Nanobody mutations at an acidic surface of biphenyl 2,3-dioxygenase

A surface rich in carboxylates and exposed loop backbone is comfortable in water, and a binder has to compensate for the water it displaces. That is the problem at this site on biphenyl 2,3-dioxygenase from Chloroflexota. All structures and binding effects here are computed predictions, not measurements.

The target sequence: MSEFVKVATLDQIPAGGAKLVEIDDVRVALFNVEGQIYAIEDVCTHDGGPLVEGEIVNGHEVICPRHGARFDIRTGAALSLPAFEPTNTYAVRIEGQDVLLESPY

The starting nanobody: QVQLQESGGGLVQPGGSLRLSCAASGLKGPFHVMGWFRQAPGKEREFVAMIARIRGIADYADSVKGRFTISRDNGKNTVYLQMDSLKPEDTAVYYCAATLRPSDYLREPEEYRSWGQGTQVTVSS

Modelled complex:
């Protein structure tokens, strides 16, 4: 059973917002998509670039700032070149105002 | 729980070949770096090879460069070590190691979070 760790509170991630957190030396981008918190690894699978500061389009897609690969925030799926592979995703639990994240290991 | 399992070790004559495999299970996602270390009796564990998932960059110890090839299997989180032109000096327990930390070059064993149990490679006539 995976351990869950508090990494944020809900007020830190308003709707349409994003927050970078780090757990066990893994960078994870948290996104609030229509009231639901999703977690993808903050790593573009094309070149390793960060995703958390990327432009959000269509409400649930993030554009890697380096070369423009789009990723589905909800699933980690690579939606456009130059990325082919999904970025890692992590389970999120909400307990009261606390945002808990599945440990990567 | 993340587990790494090596296979493919054995006894081979000098000049022969072996292919080691390491499969990961219990993962949250693909490791960013996978690699191989080895430990001969009475010696410290030493770096052999690593491969980064992003851009596929591989790095090798000088002692194996040109003879060993590391590769990974897309979609299976599996790493392979093709060992050609084996010498008695290659005799060791070979350990698979992995980390979720992205890096293009990672030779230090303390930087790898996950380790296999090891597989014996013996090169002898």
């Amino acid at each position: 059973m995976s351990e869950f760790v508090k990494v944020a509170t809900l007020d830190q991630i308003p709707a349409g917002g994003a927050k970078l957190v780090e757990i066990d030396d893994v960078r994870v981008a948290l996104f609030n998509v229509e009231g639901q918190i999703y977690a993808i690894e903050d790593v573009c699978t094309h070149d390793g670039g960060p995703l958390v500061e990327g432009e959000i389009v269509n409400g649930h897609e993030v554009i890697c700032p380096r070369h423009g690969a789009r990723f589905d925030i909800r699933t980690g799926a690579a939606l456009s070149l130059p990325a082919f592979e999904p970025t890692n995703t992590y389970a999120v639990r909400i307990e009261g105002q606390d945002v808990l994240l599945e440990s990567p290991y | 729980q993340v587990q790494l399992q090596e296979s493919g070790g054995g006894l081979v004559q000098p000049g022969g070949s072996l292919r080691l495999s390491c499969a990961a299970s219990g993962l949250k996602g693909p490791f960013h770096v996978m690699g191989w270390f080895r430990q001969a009796p009475g010696k410290e564990r030493e770096f052999v090879a690593m491969i980064a998932r992003i851009r596929g960059i591989a790095d090798y110890a000088d002692s194996v460069k040109g003879r060993f090839t590391i590769s990974r299997d897309n979609g299976k989180n599996t790493v392979y070590l093709q060992m050609d032109s084996l010498k008695p000096e290659d005799t060791a327990v070979y350990y698979c190691a992995a980390t979720l930390r992205p890096s293009d070059y990672l030779r230090e064993p303390e930087e790898y979070r996950s380790w296999g149990q090891g597989t014996q490679v013996t090169v002898s006539s």

Numbering is sequential along each chain, not an antibody scheme. Initially, Lys28 and His32 in CDR1 engage target Glu102 and Glu41, respectively. In CDR2, Arg53 pairs with target Glu85, and Ile54 rests on the target loop around Thr45. In CDR3, Thr99, Leu100 and Arg113 gather around target Tyr105. Each candidate mutates the parent, the best nanobody so far.

The first candidate has phenylalanine in place of Leu100 and lysine in place of Arg101, and predicted binding is essentially unchanged. Like leucine, phenylalanine lies against target Val26, Pro104 and Tyr105, with the same backbone hydrogen bond to Tyr105. Either residue at 101 only grazes that tyrosine. The parent stays.

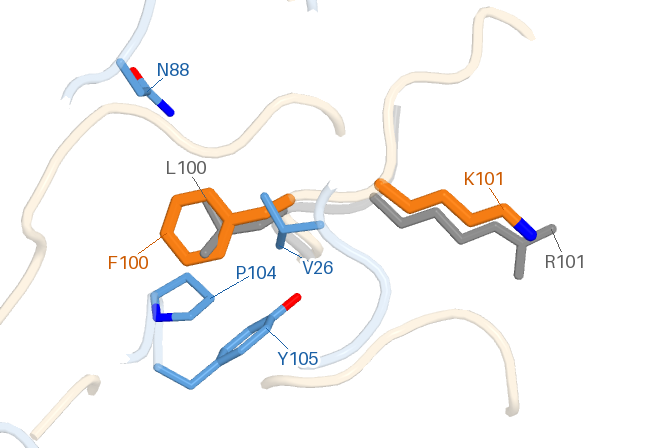
Phenylalanine in place of Leu100 and lysine in place of Arg101 near target Val26, Pro104 and Tyr105, with old side chains gray, new ones orange and target residues blue. These views use one predicted model apiece and draw its polar contacts as dashes; the discussion ignores those that don't recur across predictions.

With arginine in place of Gly29 and methionine in place of Ser114, predicted binding is greatly improved. Glycine hardly reaches target Asn88, whereas arginine lies along target Asn88 and Tyr90, hydrogen-bonds to the backbone of Thr89 and Pro104, and forms a salt bridge with Glu102. Its guanidinium suits this mixture of carbonyls and carboxylate. Methionine settles against target Tyr105, which serine only brushes. Either mutation may contribute, and both are carried forward.

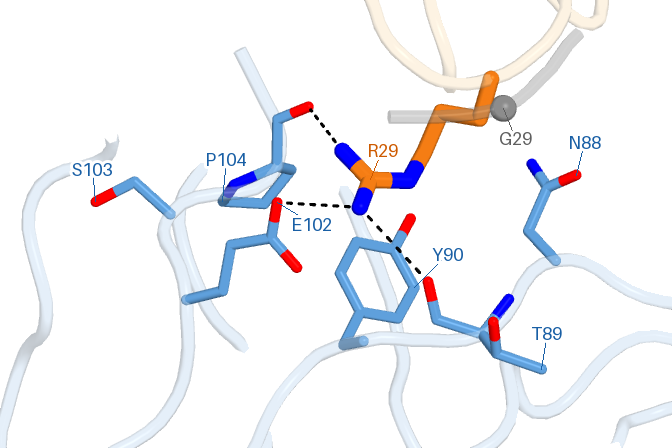
Arginine in place of Gly29, with target Asn88, Tyr90 and Glu102.

Asparagine in place of Arg55 and valine in place of Leu100 are expected to hurt badly. In the parent, Arg55 touches target Asp47 and Leu100 covers the nonpolar patch at target Pro104. The candidate cannot be placed reliably, so lost charge and shorter reach are only possible explanations.

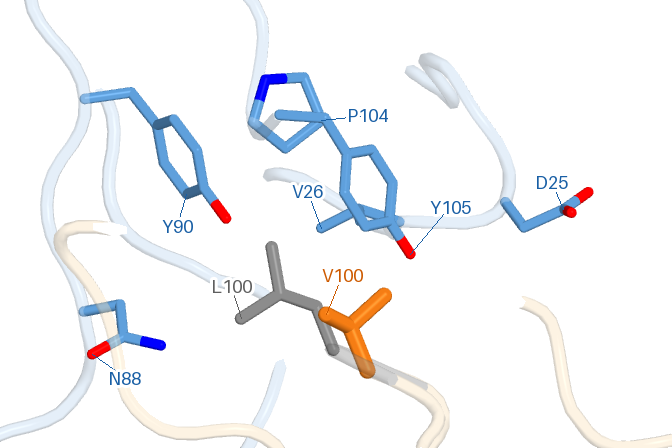
Valine in place of Leu100, with target Val26, Pro104 and Tyr105.

Methionine in place of Arg29, together with serine in place of Ile54, sharply reduces predicted binding. Again there is no trustworthy model of the complex. Methionine cannot supply arginine's polar bonds, and serine probably cannot cover target Val43, Thr45 and Asp47 as isoleucine does.

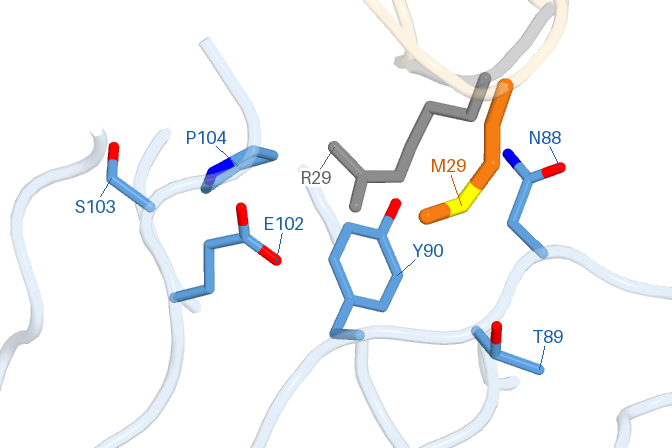
Methionine in place of Arg29, with target Asn88, Tyr90 and Glu102.

Next come phenylalanine in place of Arg29 and isoleucine in place of Met114, and predicted binding is reduced. The ring meets target Asn88 and Thr89 but lacks arginine's hydrogen bonds and salt bridge. Isoleucine still contacts target Tyr105, making position 29 the likelier cause.

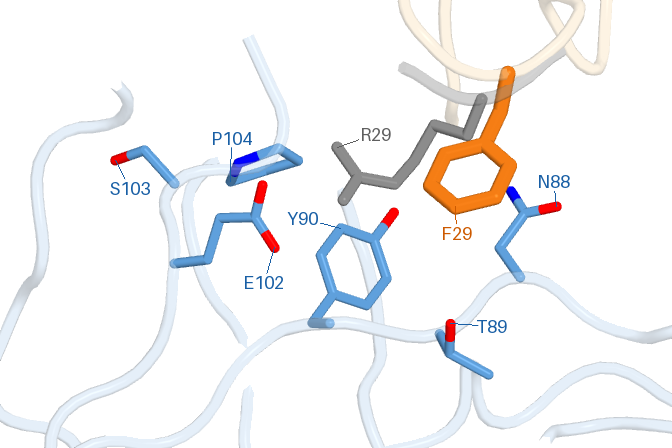
Phenylalanine in place of Arg29, with target Asn88, Thr89 and Glu102.

Glutamine in place of His32 and lysine in place of Arg101 are expected to help. Glutamine preserves the hydrogen bond to target Glu41, lysine draws back from target Asp25, and binder Arg53 gains a hydrogen bond to target Asn88. These small shifts do not clearly explain the gain. This candidate becomes the parent.

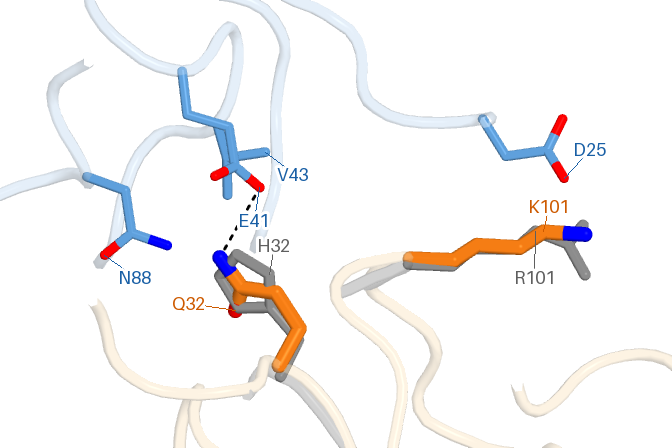
Glutamine in place of His32 and lysine in place of Arg101, with target Asp25 and Glu41.

With isoleucine in place of Leu27 and phenylalanine in place of Pro30, predicted binding improves. Residue 27 leaves target Tyr105 and merely skims Pro104, while residue 30 keeps its backbone hydrogen bond to target Asn88. The benefit may be indirect, through a resettled CDR1: binder Arg29 now also bonds to the backbone of target Ser103, and binder Arg72 pairs with target Glu85. Both mutations are kept.

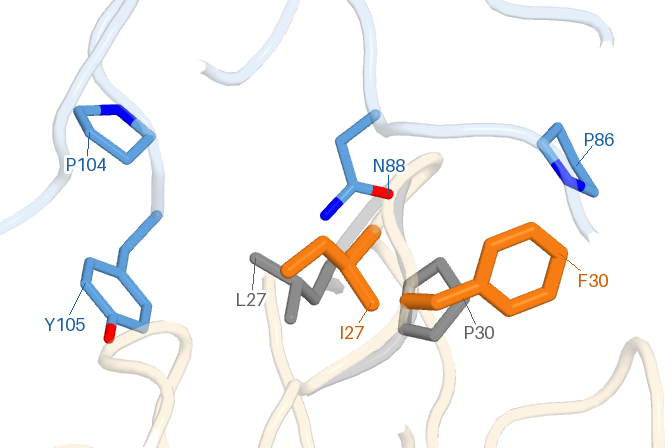
Isoleucine in place of Leu27 and phenylalanine in place of Pro30, with target Asn88, Pro104 and Tyr105.

Glycine in place of Arg29 and arginine in place of Lys101 reduce predicted binding. Residue 101 remains marginal, but the whole Arg29 network gives way to a glancing contact with target Asn88. New contacts from binder Lys28 and Arg55 apparently fail to compensate.

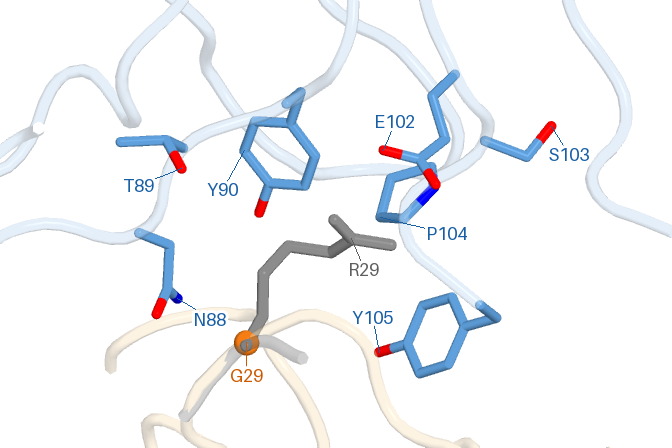
Glycine in place of Arg29, with target Asn88, Tyr90 and Glu102.

The candidate with threonine in place of Arg55 and tyrosine in place of Leu100 has reduced predicted binding. Threonine gives up arginine's light touch on target His46 and Asp47. Tyrosine retains target Pro104 and Tyr105 but loses Val26, and binder Arg29 loses some of its bonds to the target backbone. Lost charge or added bulk could be responsible.

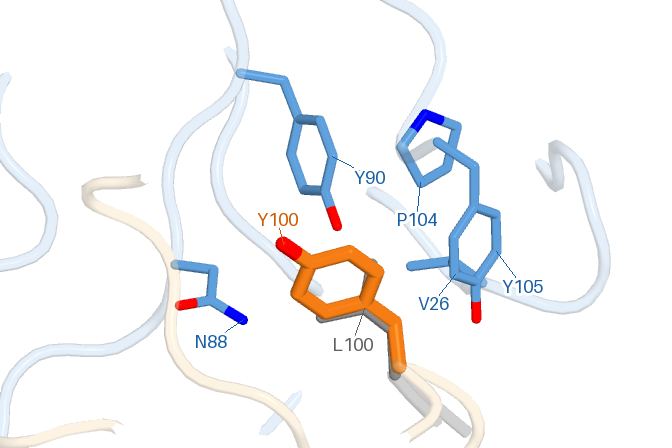
Tyrosine in place of Leu100, with target Val26, Pro104 and Tyr105.

Valine in place of Ile54 and glutamate in place of Arg55 are expected to hurt. The shorter valine keeps target Asp47 but no longer reaches Val43 or Thr45. Glutamate makes little contact and brings negative charge toward an already acidic loop, which plausibly adds to the cost.

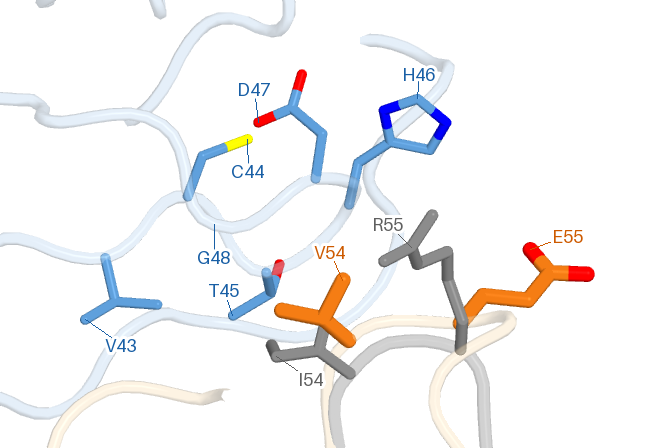
Valine in place of Ile54 and glutamate in place of Arg55, with target Val43, Thr45 and Asp47.

With tyrosine in place of Phe30 and valine in place of Arg53, predicted binding falls. Tyrosine adds a hydrogen bond to the backbone of target Pro86 and leans on Asn88. Valine, however, loses arginine's salt bridge to target Glu85 and its bond to the Pro86 backbone, which probably outweighs those additions.

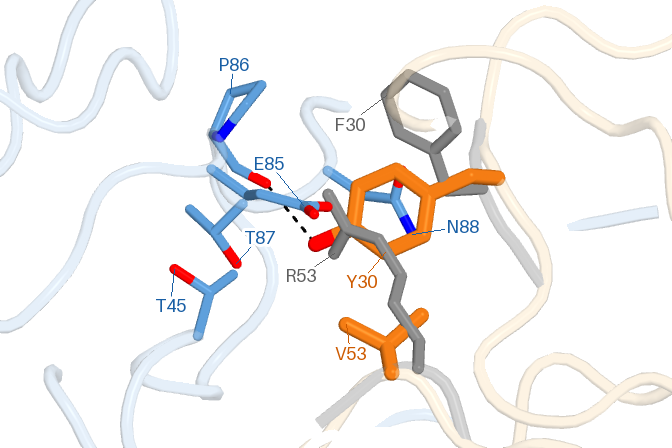
Tyrosine in place of Phe30 and valine in place of Arg53, with target Glu85, Pro86 and Asn88.

Leucine in place of Ile54 and aspartate in place of Met114 greatly reduce predicted binding. Leucine holds target Val43 and Thr45 but loses Asp47. Aspartate scarcely meets target Tyr105, and binder Val2 and Phe31 also leave that ring. A carboxylate seems a poor neighbor for this aromatic surface, though leucine may share the blame.

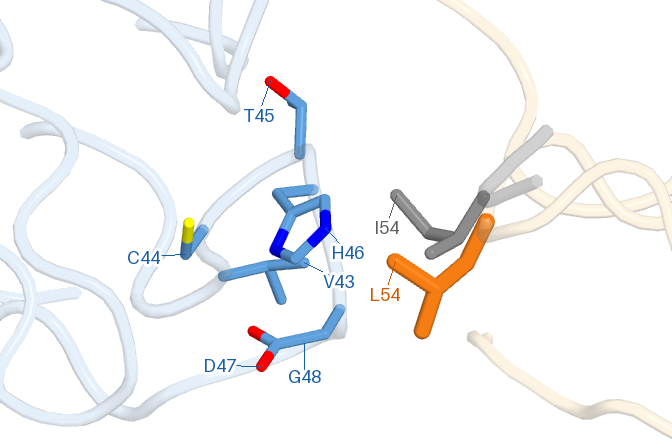
Leucine in place of Ile54, with target Val43, Thr45 and Asp47.

Threonine in place of Gln32, combined with tryptophan in place of Arg53, is expected to hurt severely. Threonine loses the hydrogen bond to target Glu41, presumably for lack of reach. Tryptophan lies against target Thr45 and Asn88 and hydrogen-bonds to Glu85, but a neutral indole cannot replace the salt bridge.

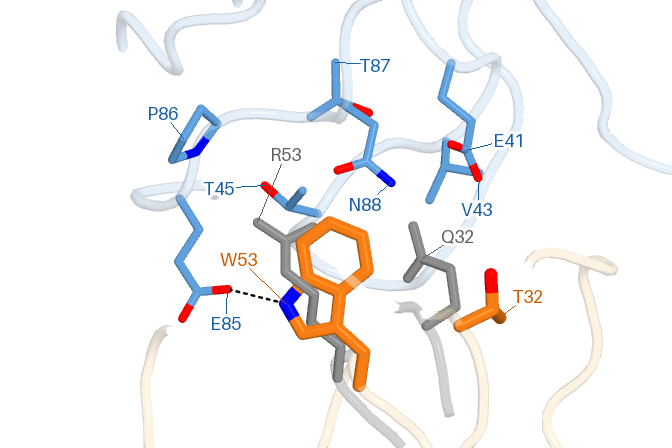
Threonine in place of Gln32 and tryptophan in place of Arg53, with target Glu41, Thr45 and Glu85.

With proline in place of Phe30 and arginine in place of Lys101, predicted binding is reduced. The backbone bond to target Asn88 survives, and arginine moves onto target Asp25. Yet binder Arg29 loses target Ser103 and binder Arg72 loses target Glu85. Both contacts first appear alongside Phe30, suggesting that it supports them indirectly.

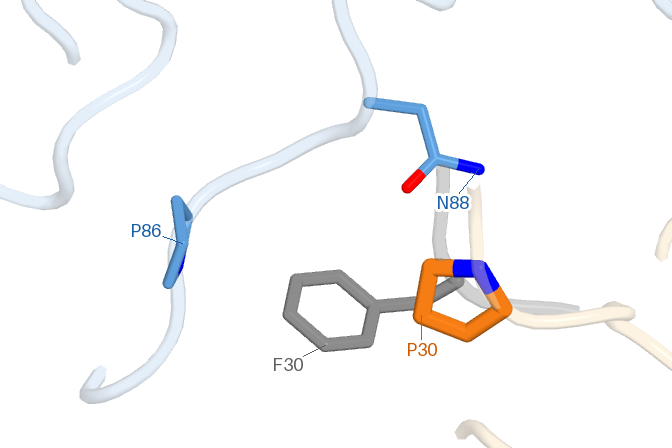
Proline in place of Phe30, with target Pro86 and Asn88.

Tyrosine in place of the binder's Pro102 improves predicted binding. Proline only brushes target Val43, while tyrosine spreads over Val43 and Gly48 and hydrogen-bonds to the Asp47 backbone. As a lone mutation it earns the credit, probably because a ring tipped with a hydroxyl suits this partly polar patch. Some contacts elsewhere are lost and binder Glu111 comes near the like-charged target Asp25, but this is the new parent.

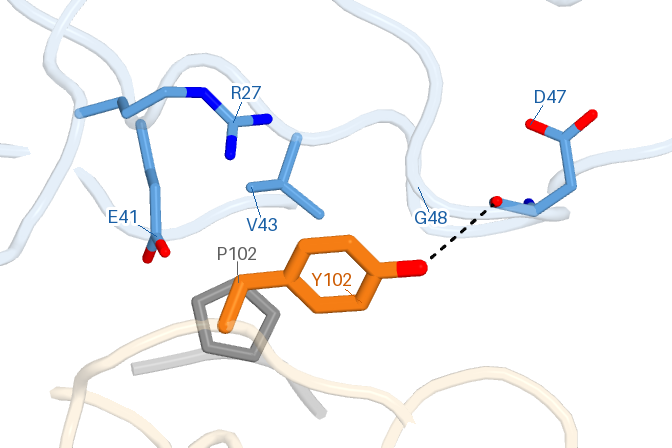
Tyrosine in place of Pro102, with target Val43, Asp47 and Gly48.

Histidine in place of Gln32 and proline in place of Tyr102 are expected to hurt. Histidine still hydrogen-bonds to target Glu41, though it fits less snugly. Proline surrenders tyrosine's hold on target Val43, Asp47 and Gly48, which is likely the main cost. The parent stays.

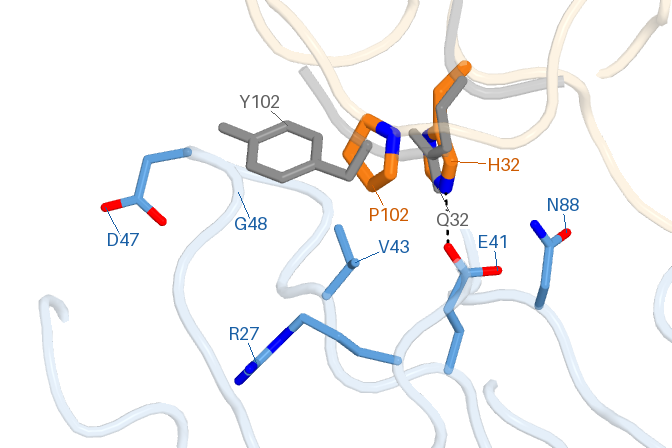
Histidine in place of Gln32 and proline in place of Tyr102, with target Glu41, Val43 and Asp47.

The best design overall therefore carries Ile27, Arg29, Phe30, Gln32, Lys101, Tyr102 and Met114. Its interface is modelled with confidence, and predicted binding is greatly improved over the start.

Its sequence: QVQLQESGGGLVQPGGSLRLSCAASGIKRFFQVMGWFRQAPGKEREFVAMIARIRGIADYADSVKGRFTISRDNGKNTVYLQMDSLKPEDTAVYYCAATLKYSDYLREPEEYRMWGQGTQVTVSS

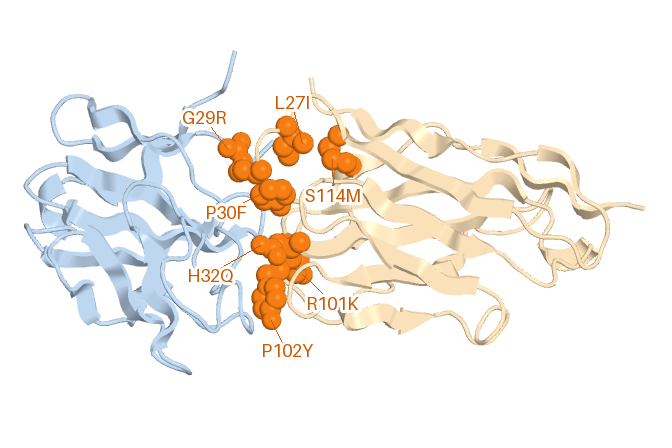
The whole final complex, with the target pale blue, the binder pale orange and side chains that differ from the start as orange spheres.

The predictions favor a binder that meets this target's carboxylates and backbone carbonyls together: arginine at 29 for target Glu102 and the nearby backbone, and arginine at 53 for target Glu85 and Pro86. They favor nonpolar cover from isoleucine at 54 over target Val43 and Thr45, and from leucine at 100 and methionine at 114 around target Tyr105, with phenylalanine apparently tolerated at 100. Tyrosine at 102 supplies both cover and a hydrogen bond. Glutamine at 32 reaches target Glu41, and phenylalanine at 30 seems to support CDR1.

The cautions are inferred from paired mutations. The predictions argue against removing positive charge at binder positions 29, 53 or 55, shortening the side chains at 32, 54 or 100, and placing a carboxylate at 55 or 114.